Editing an antibody against Cphy_2298

The binder covers an acid-rich helix, the loop leading into it and a stretch near the N terminus of its target, the UPF0297 protein Cphy_2298 of Lachnoclostridium phytofermentans. Every structure and every effect on binding described here is computed, not measured.

Target sequence: MQEINNTQYFRVQKQPEIVVKDVIDIVYLALTEKGYNPVNQIVGYIMSGDPTYITNHRNARSLIMKVERDEILEELMHYYIDNHLKRR

Starting antibody Fv: VH: EVQLVESGGGLVQPGGSLRLSCAASGFTLRYYSMNWVRQAPGKGLEWVSWIRRYYGTKYYADSVKGRFTISRDNAKNSLSLQMNSLRDEDTAVYYCAREIFQGGSRYLDVWGQGTTVTVSS VL: DIQMTQSPSSVSASVGDRVTITCRASQGIKNYLAWYQQKPGKAPKFLIYAASKLGSGVPSRFSGSGSGTDFTLTISSLQPEDFATYYCLQLYNYTFTFGGGTKVEIK

Backbone model:
Amino acid sequence: MQEINNTQYFRVQKQPEIVVKDVIDIVYLALTEKGYNPVNQIVGYIMSGDPTYITNHRNARSLIMKVERDEILEELMHYYIDNHLKRR
Amino acid sequence: EVQLVESGGGLVQPGGSLRLSCAASGFTLRYYSMNWVRQAPGKGLEWVSWIRRYYGTKYYADSVKGRFTISRDNAKNSLSLQMNSLRDEDTAVYYCAREIFQGGSRYLDVWGQGTTVTVSS
Amino acid sequence: DIQMTQSPSSVSASVGDRVTITCRASQGIKNYLAWYQQKPGKAPKFLIYAASKLGSGVPSRFSGSGSGTDFTLTISSLQPEDFATYYCLQLYNYTFTFGGGTKVEIK
């Protein structure tokens, strides 16, 4: 690595330090770059459990399979509650 | 090097309390779901409790529900099990174990050496 | 709770033998099943995850198969260091359950 000067890169992607938010960010980027609608594909994966909804690009399929689908929902619900409901 | 070390076991009378600790080194505890597993003398393995990574959702085996509390101190990189209202059947070696989710499934990849709890009159 | 019925409870075998151990879940658990090896006085050692995937550094003589409710651990050619007790563990829901264990002994 050099630092960080290279890739890095996804030290967050290393098995021990995966953060659900960062997985969602990387998957979104990968789907967008391949021309998919990220919402459609992520929702399709969550509802079906079929990882082929998620592109192999940027290793996104392998990465999303390192978090549980209900963890993705948990993360999204915490975000919605914290930023929309708790503002009151 | 990834390592888990349990401590806090000992001899206690029925109805008593103990607090077990599990010190983690070589990894950051917050990023892993963690488990307590016990083994009574001469018996098989019994799952006791689970704390999920990040937000810390907790679950317990029916045999300990309401008496045991799992907790995590991320600043100290340690896991704890508070055991109250102890019974003879709680006598066991207690292991802490790190959980991995990979390939669409879970497993316990790293175990500590265990700490012994003996509950007797 | 999901019950795990493990059989046999013990097996006597010689070095070089093929040993097969089974676990049956009381309901479908997909591939959320792991296998562990434990020697006396030691912590369990991880062998197999996702029913069939070998852990890093685990000898290739170990293999797992199955999905749903019926699962098998096979040791293709038993070695002296394989005499131990083996456990399956289901991790499908939020409450996990071990099988009763299978002790593999020298004949």

Binder residues are marked HC (heavy chain) or LC (light chain) and numbered sequentially along each chain; unmarked residues belong to the target. Each mutant is made from, and compared with, the best design so far, called the reference.

1. What does valine in place of HC Ile100 do? Prediction: The edit is harmless, but the reference stays. The shorter side chain, in CDR-H3, loses contact with Gln15. The binder shifts and its HC N terminus reaches Gln8 and Val12, perhaps compensating.

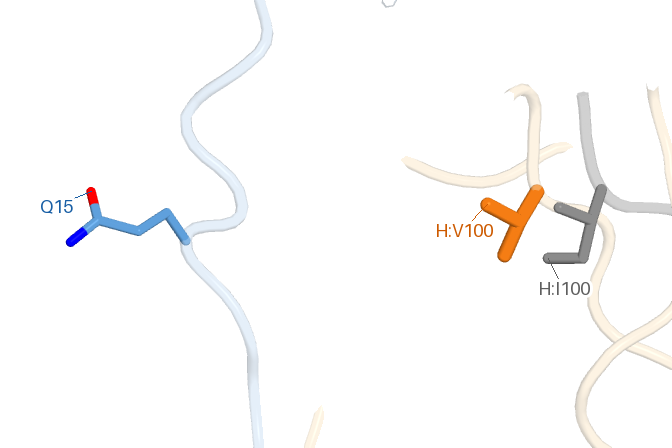
Valine in place of HC Ile100 near Gln15, with the old side chain gray, the new one orange and the target blue. Throughout, dashed lines are the polar contacts of just the one model drawn; the text counts only contacts that most of the models share.

2. What about glutamine in place of HC Tyr32 and asparagine in place of HC Tyr55? Prediction: The pair is expected to hurt greatly and is dropped. In the reference, HC Tyr55 lies against Glu74, Glu75 and His78 and hydrogen-bonds to Glu75, while HC Tyr32 only grazes the target. The mutant cannot be placed reliably. Losing the ring on the helix is a plausible cause, though neither edit is isolated.

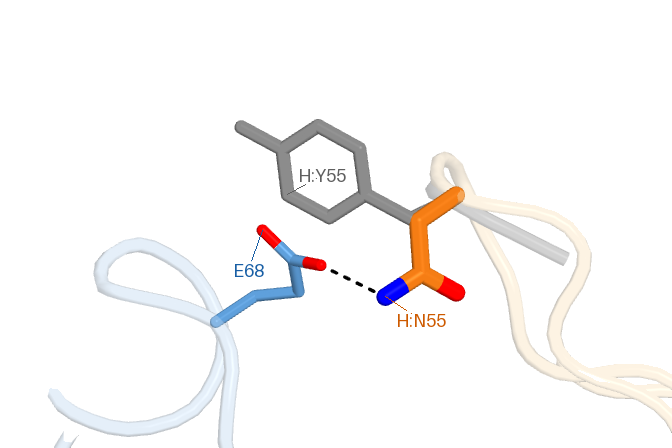
Asparagine in place of HC Tyr55, with Glu68 and the old binder overlaid on the new pose.

3. How do serine in place of HC Tyr54, valine in place of HC Ile100 and alanine in place of HC Tyr107 fare? Prediction: This mutant outperforms the reference in silico and replaces it. HC Ser54 gives up tyrosine's hydrogen bonds to the Ile18 and Val19 backbone. In a shifted pose, HC Val100 meets Val12 as well as Gln15, and the binder reaches Phe10 and Arg11. HC position 107 makes no lasting contact either way. Smaller side chains may together let the binder resettle.

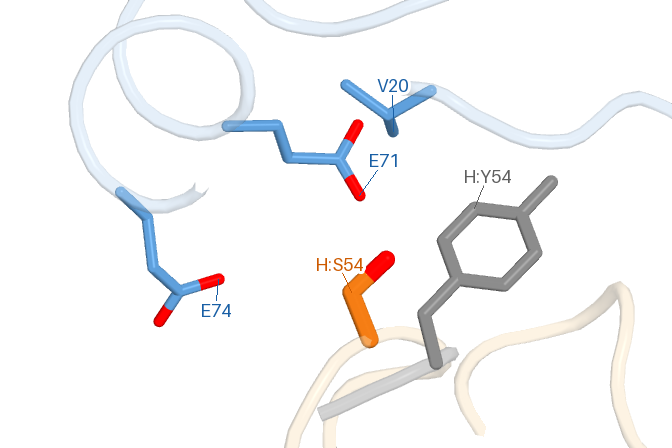
Serine in place of HC Tyr54, with Val20, Glu71, Glu74 and the old binder overlaid on the new pose.

4. What follows from threonine in place of HC Lys58, lysine in place of LC Asn31 and serine in place of LC Thr95? Prediction: Modelled binding is about the same, so the reference stands. None of these positions steadily touches the target, before or after.

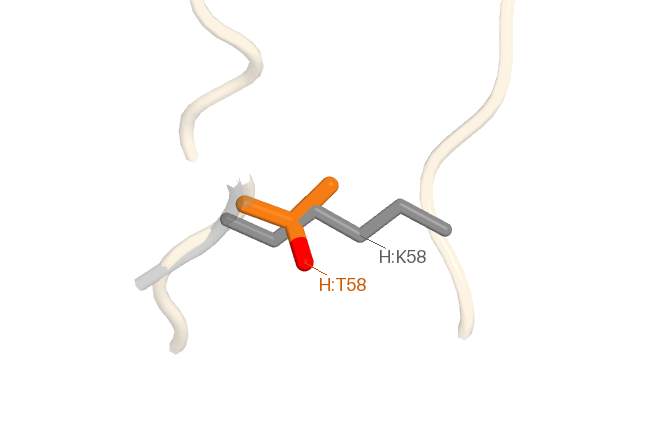
Threonine in place of HC Lys58, with no target residue close enough to draw.

5. And just lysine in place of LC Asn31 with serine in place of LC Thr95? Prediction: The calculation is indifferent, and neither is kept. Both still lack steady contacts, and comparison with mutant 4 suggests that HC Thr58 is neutral too.

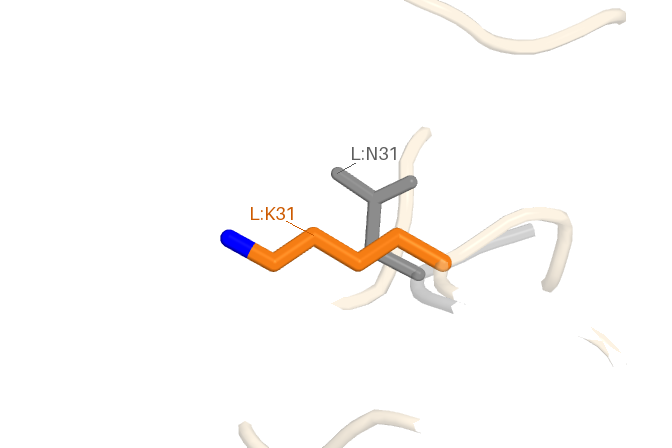
Lysine in place of LC Asn31, with no target residue close enough to draw.

6. What comes of threonine in place of HC Ser105 and phenylalanine in place of both LC Tyr92 and LC Tyr94? Prediction: The set is harmless but is not carried forward. Lacking a hydroxyl, LC Phe94 loses the hydrogen bond to Asp70, which therefore seems dispensable. The other edited positions have no firm contact.

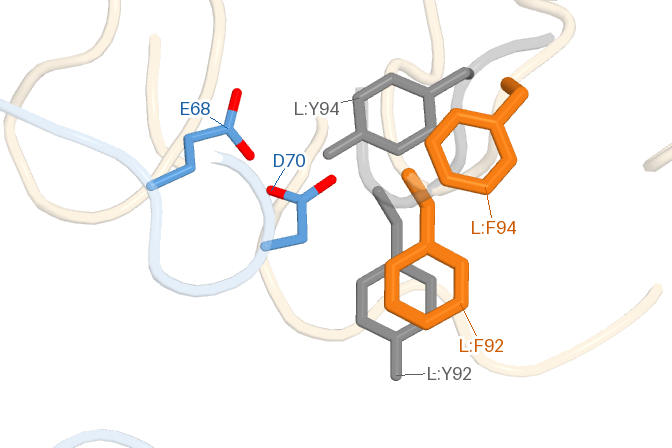
Phenylalanine in place of LC Tyr92 and LC Tyr94, with Glu68 and Asp70.

7. What happens with valine in place of HC Thr28, serine in place of HC Val100 and glutamine in place of LC Ser56? Prediction: The calculation strongly disfavors them, and the reference stays. In the reference, HC Thr28 hydrogen-bonds to Glu17, HC Val100 rests on Val12 and Gln15, and LC Ser56 pairs backbones with Arg11. The mutant has no dependable pose, so lost hydrogen bonding or nonpolar packing is only a possible explanation.

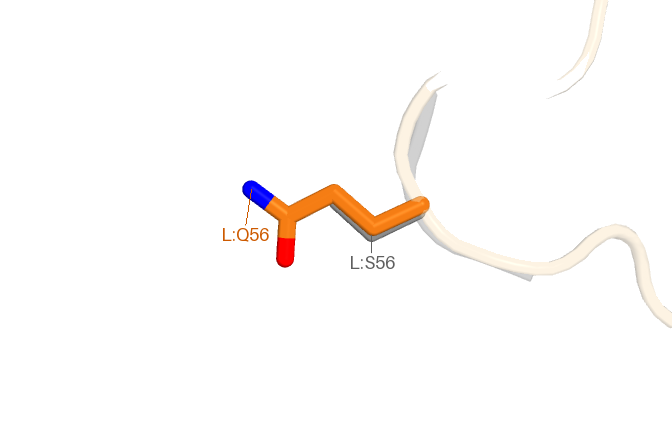
Glutamine in place of LC Ser56, with the old binder overlaid on the new pose and no target residue in range.

8. How about glutamate in place of HC Val110 and methionine in place of LC Tyr49? Prediction: The mutant is expected to bind better and becomes the reference. HC Glu110 loses valine's contact with Arg11, while framework residue LC Met49 stays on Val12. As the pose moves, HC Gln102 engages Gln13 and LC Leu54 pairs backbones with Phe10. The gain may come from this rearrangement, since neither edited side chain adds a contact.

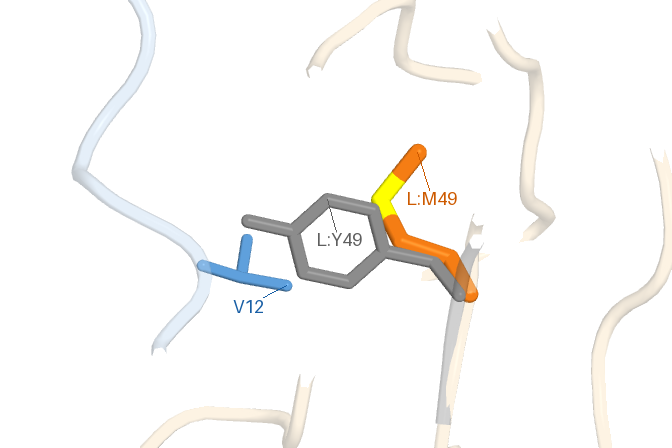
Methionine in place of LC Tyr49, with Val12 and the old binder overlaid on the new pose.

9. What do serine in place of HC Gln102 and tyrosine in place of LC Met49 do? Prediction: They make little difference in silico and are not kept. Serine loses glutamine's hydrogen bond to the Gln13 backbone, while tyrosine still covers Val12. LC Leu54 loses its backbone pairing, but new CDR-H3 packing on Val12 and Met65 may offset that.

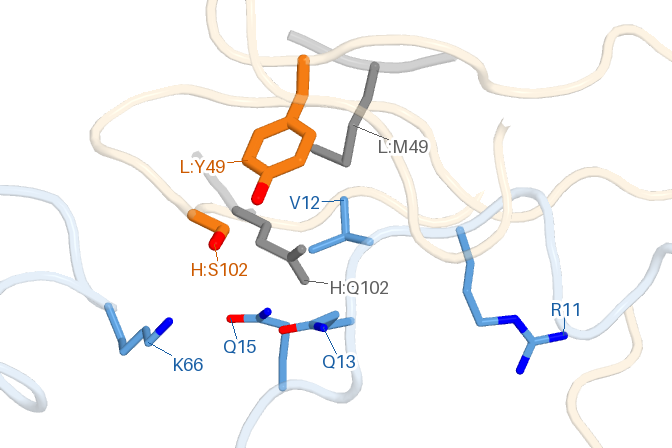
Serine in place of HC Gln102 and tyrosine in place of LC Met49, with Val12, Gln13, Gln15 and Lys66.

10. What about leucine in place of HC Arg30 and histidine in place of HC Tyr31? Prediction: The pair is expected neither to help nor to hurt, and the reference stands. HC position 30 is peripheral with either residue. Histidine keeps a ring against Val19 and hydrogen-bonds to Glu17, plausibly standing in for tyrosine's broader packing.

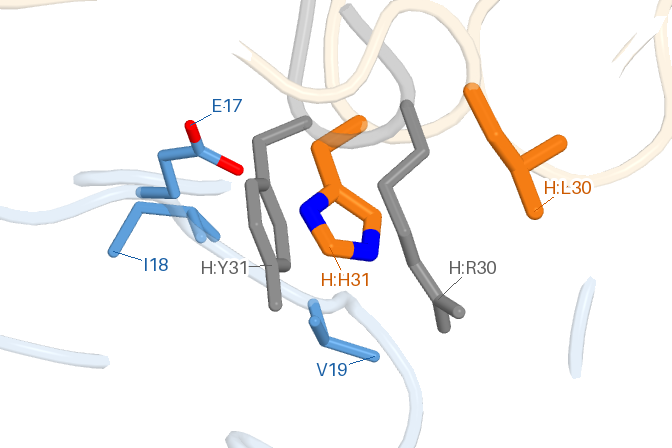
Leucine in place of HC Arg30 and histidine in place of HC Tyr31, with Glu17, Ile18 and Val19.

11. How do aspartate in place of HC Tyr31, phenylalanine in place of HC Tyr32 and serine in place of HC Gln102 fare? Prediction: The mutant underperforms in silico and is dropped. HC Asp31 loses the packing along Glu17 to Val19, HC Phe32 moves from Glu17 to Pro16, and HC Ser102 moves to Lys14. Since mutant 9 tolerates that serine, suspicion falls on CDR-H1, especially the acid beside Glu17.

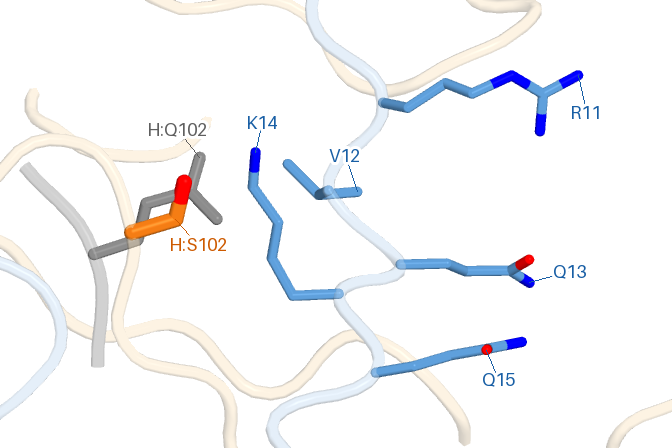
Serine in place of HC Gln102, with Arg11 through Gln15.

12. What follows from isoleucine in place of HC Val100 and arginine in place of HC Gln102? Prediction: Binding is expected to be worse, so neither is kept. These positions lose their hold on Val12, Gln13 and Gln15, and HC Arg52 trades its salt bridge with Glu68 for one with Glu74. Isoleucine and valine are equivalent in mutant 1, which tentatively points to the long, charged arginine.

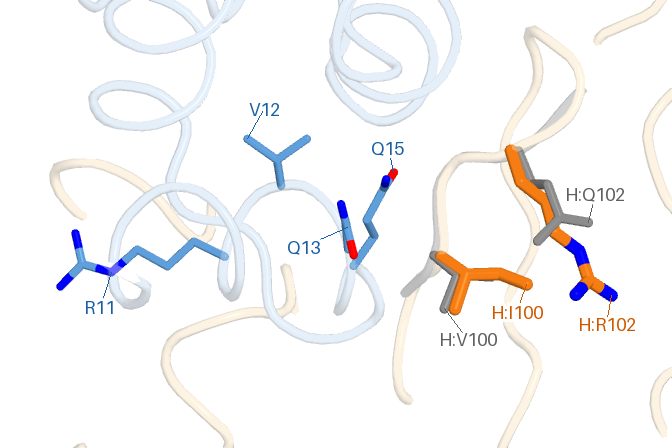
Isoleucine in place of HC Val100 and arginine in place of HC Gln102, with Arg11, Val12, Gln13 and Gln15.

13. What happens with histidine in place of HC Arg52 and lysine in place of HC Thr57? Prediction: The pair is very harmful in the calculation and is discarded. In the reference, HC Arg52 forms salt bridges with Glu68 and Asp70, and HC Thr57 hydrogen-bonds to Glu74. No trustworthy pose emerges. A shorter, mostly neutral histidine probably cannot replace those bridges, and lysine may fit poorly despite its charge.

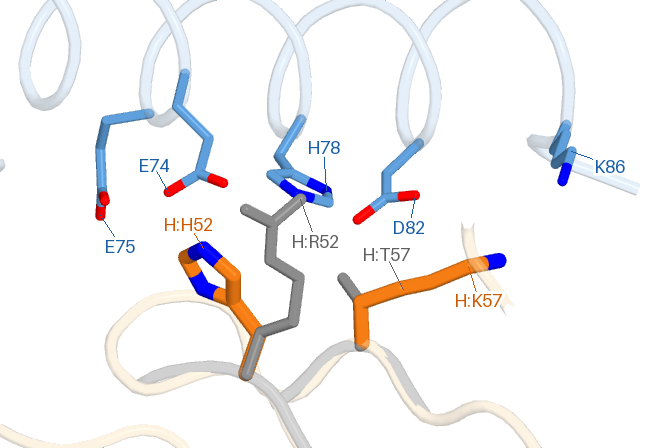
Histidine in place of HC Arg52 and lysine in place of HC Thr57, with Glu74, Glu75, His78 and the old binder overlaid on the new pose.

14. What comes of lysine in place of HC Tyr32, isoleucine in place of LC Ser52 and histidine in place of LC Ser56? Prediction: This mutant is expected to bind far worse, and the reference stays. LC Ile52 gains packing on Phe10, and LC His56, like serine, only brushes Arg11. However, HC Lys32 and HC Tyr31 both leave Glu17, and HC Arg52 loses its bridge to Glu68. These losses may outweigh the new packing.

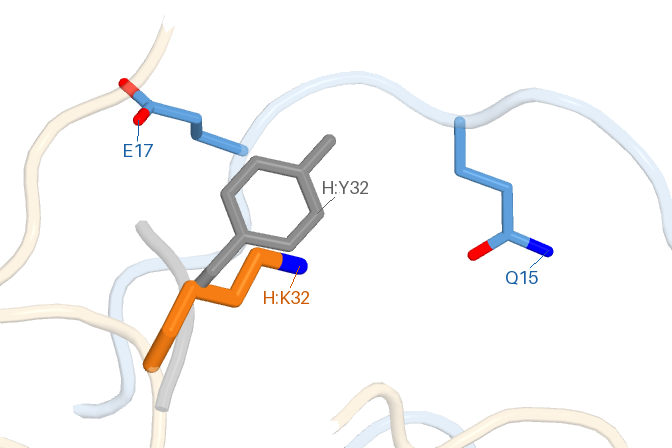
Lysine in place of HC Tyr32, with Gln15 and Glu17.

15. What does tyrosine in place of HC Gln102 do? Prediction: The calculation disfavors it, and glutamine stays. Tyrosine adds packing on Lys14 and Gln15 and hydrogen bonds to their backbone. Yet HC Tyr32, HC Val100 and HC Arg106 lose packing on Glu17, Gln15 and Glu68, respectively. The bulky ring may gain its contacts at their expense.

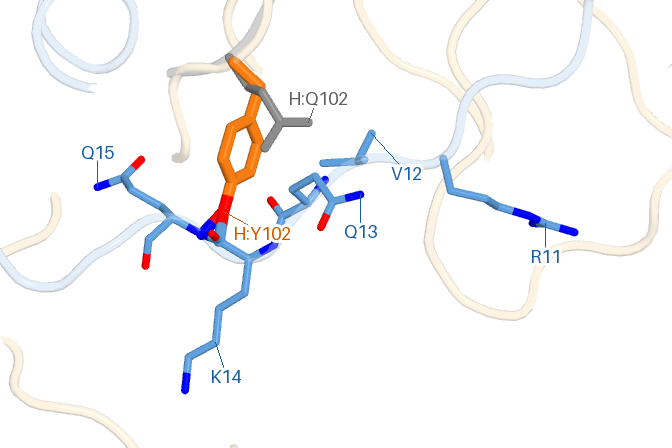
Tyrosine in place of HC Gln102, with Arg11 through Gln15.

16. What if tyrosine in place of HC Gln102 comes with phenylalanine in place of HC Tyr31 and alanine in place of LC Lys53? Prediction: Together they are neutral in silico, and none is kept. HC Phe31 preserves the packing along Glu17 to Val19. LC Ala53 lies against Tyr9 instead of bonding to its backbone, and HC Tyr102 now reaches Tyr9 too, possibly offsetting the cost seen in mutant 15.

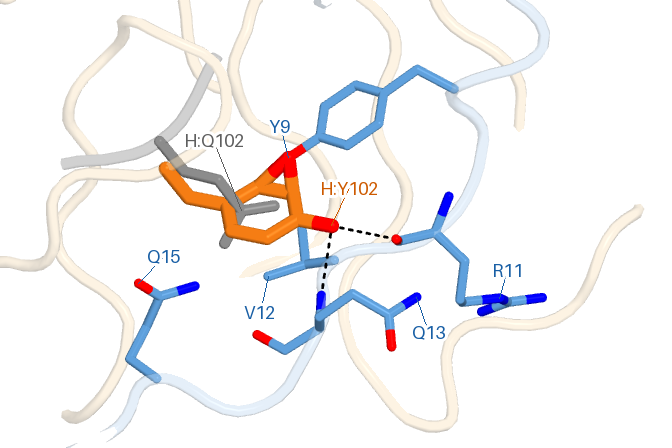
Tyrosine in place of HC Gln102, with Tyr9, Arg11, Val12, Gln13 and Gln15.

17. How about glutamine in place of HC Glu99? Prediction: The edit is expected to help slightly and enters the reference. The glutamate sits close to Glu68, another negative charge. Glutamine, similar in size but neutral, only skims that residue and probably relieves the repulsion. HC Gln102 also takes over contact with Gln15 from HC Val100.

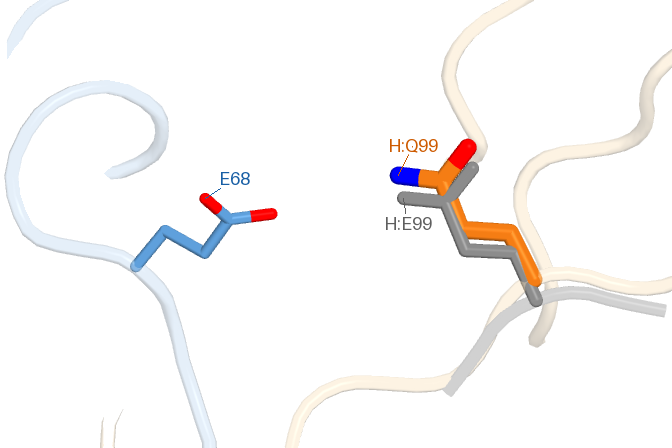
Glutamine in place of HC Glu99, with Glu68.

Mutant 17 is the best design overall, carrying HC Ser54, HC Gln99, HC Val100, HC Ala107, HC Glu110 and LC Met49. It is predicted to bind far better than the start, with moderate confidence in its modelled interface.

Final sequence: VH: EVQLVESGGGLVQPGGSLRLSCAASGFTLRYYSMNWVRQAPGKGLEWVSWIRRSYGTKYYADSVKGRFTISRDNAKNSLSLQMNSLRDEDTAVYYCARQVFQGGSRALDEWGQGTTVTVSS VL: DIQMTQSPSSVSASVGDRVTITCRASQGIKNYLAWYQQKPGKAPKFLIMAASKLGSGVPSRFSGSGSGTDFTLTISSLQPEDFATYYCLQLYNYTFTFGGGTKVEIK

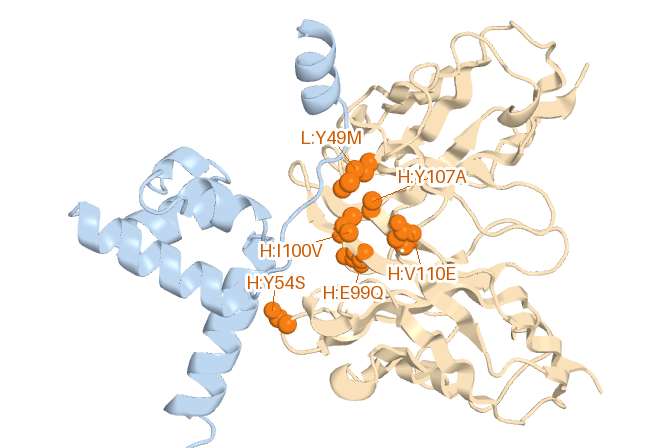
The final complex, with the target pale blue, the binder pale orange and side chains that differ from the start as orange spheres.

Against the target's acidic patch, the predictions favor keeping HC Arg52, HC Arg53 and HC Arg106 for salt bridges, with a slight preference for neutral glutamine at HC position 99. Around them, aromatic HC Tyr55 covers the helix, HC Thr57 offers Glu74 a hydrogen bond, and HC Phe101 lies along Lys66 to Glu68.

Along the N-terminal stretch, they favor rings at HC positions 31 and 32, glutamine at HC position 102, an aliphatic residue at HC position 100, and nonpolar cover for Val12 from LC Phe46 and LC Met49, beside the backbone pairing of LC Leu54. They argue against tyrosine alone at HC position 102. Less certainly, because the edits come in groups, they also argue against charges at HC positions 31, 32 and 102, and against removing HC Arg52 or HC Tyr55.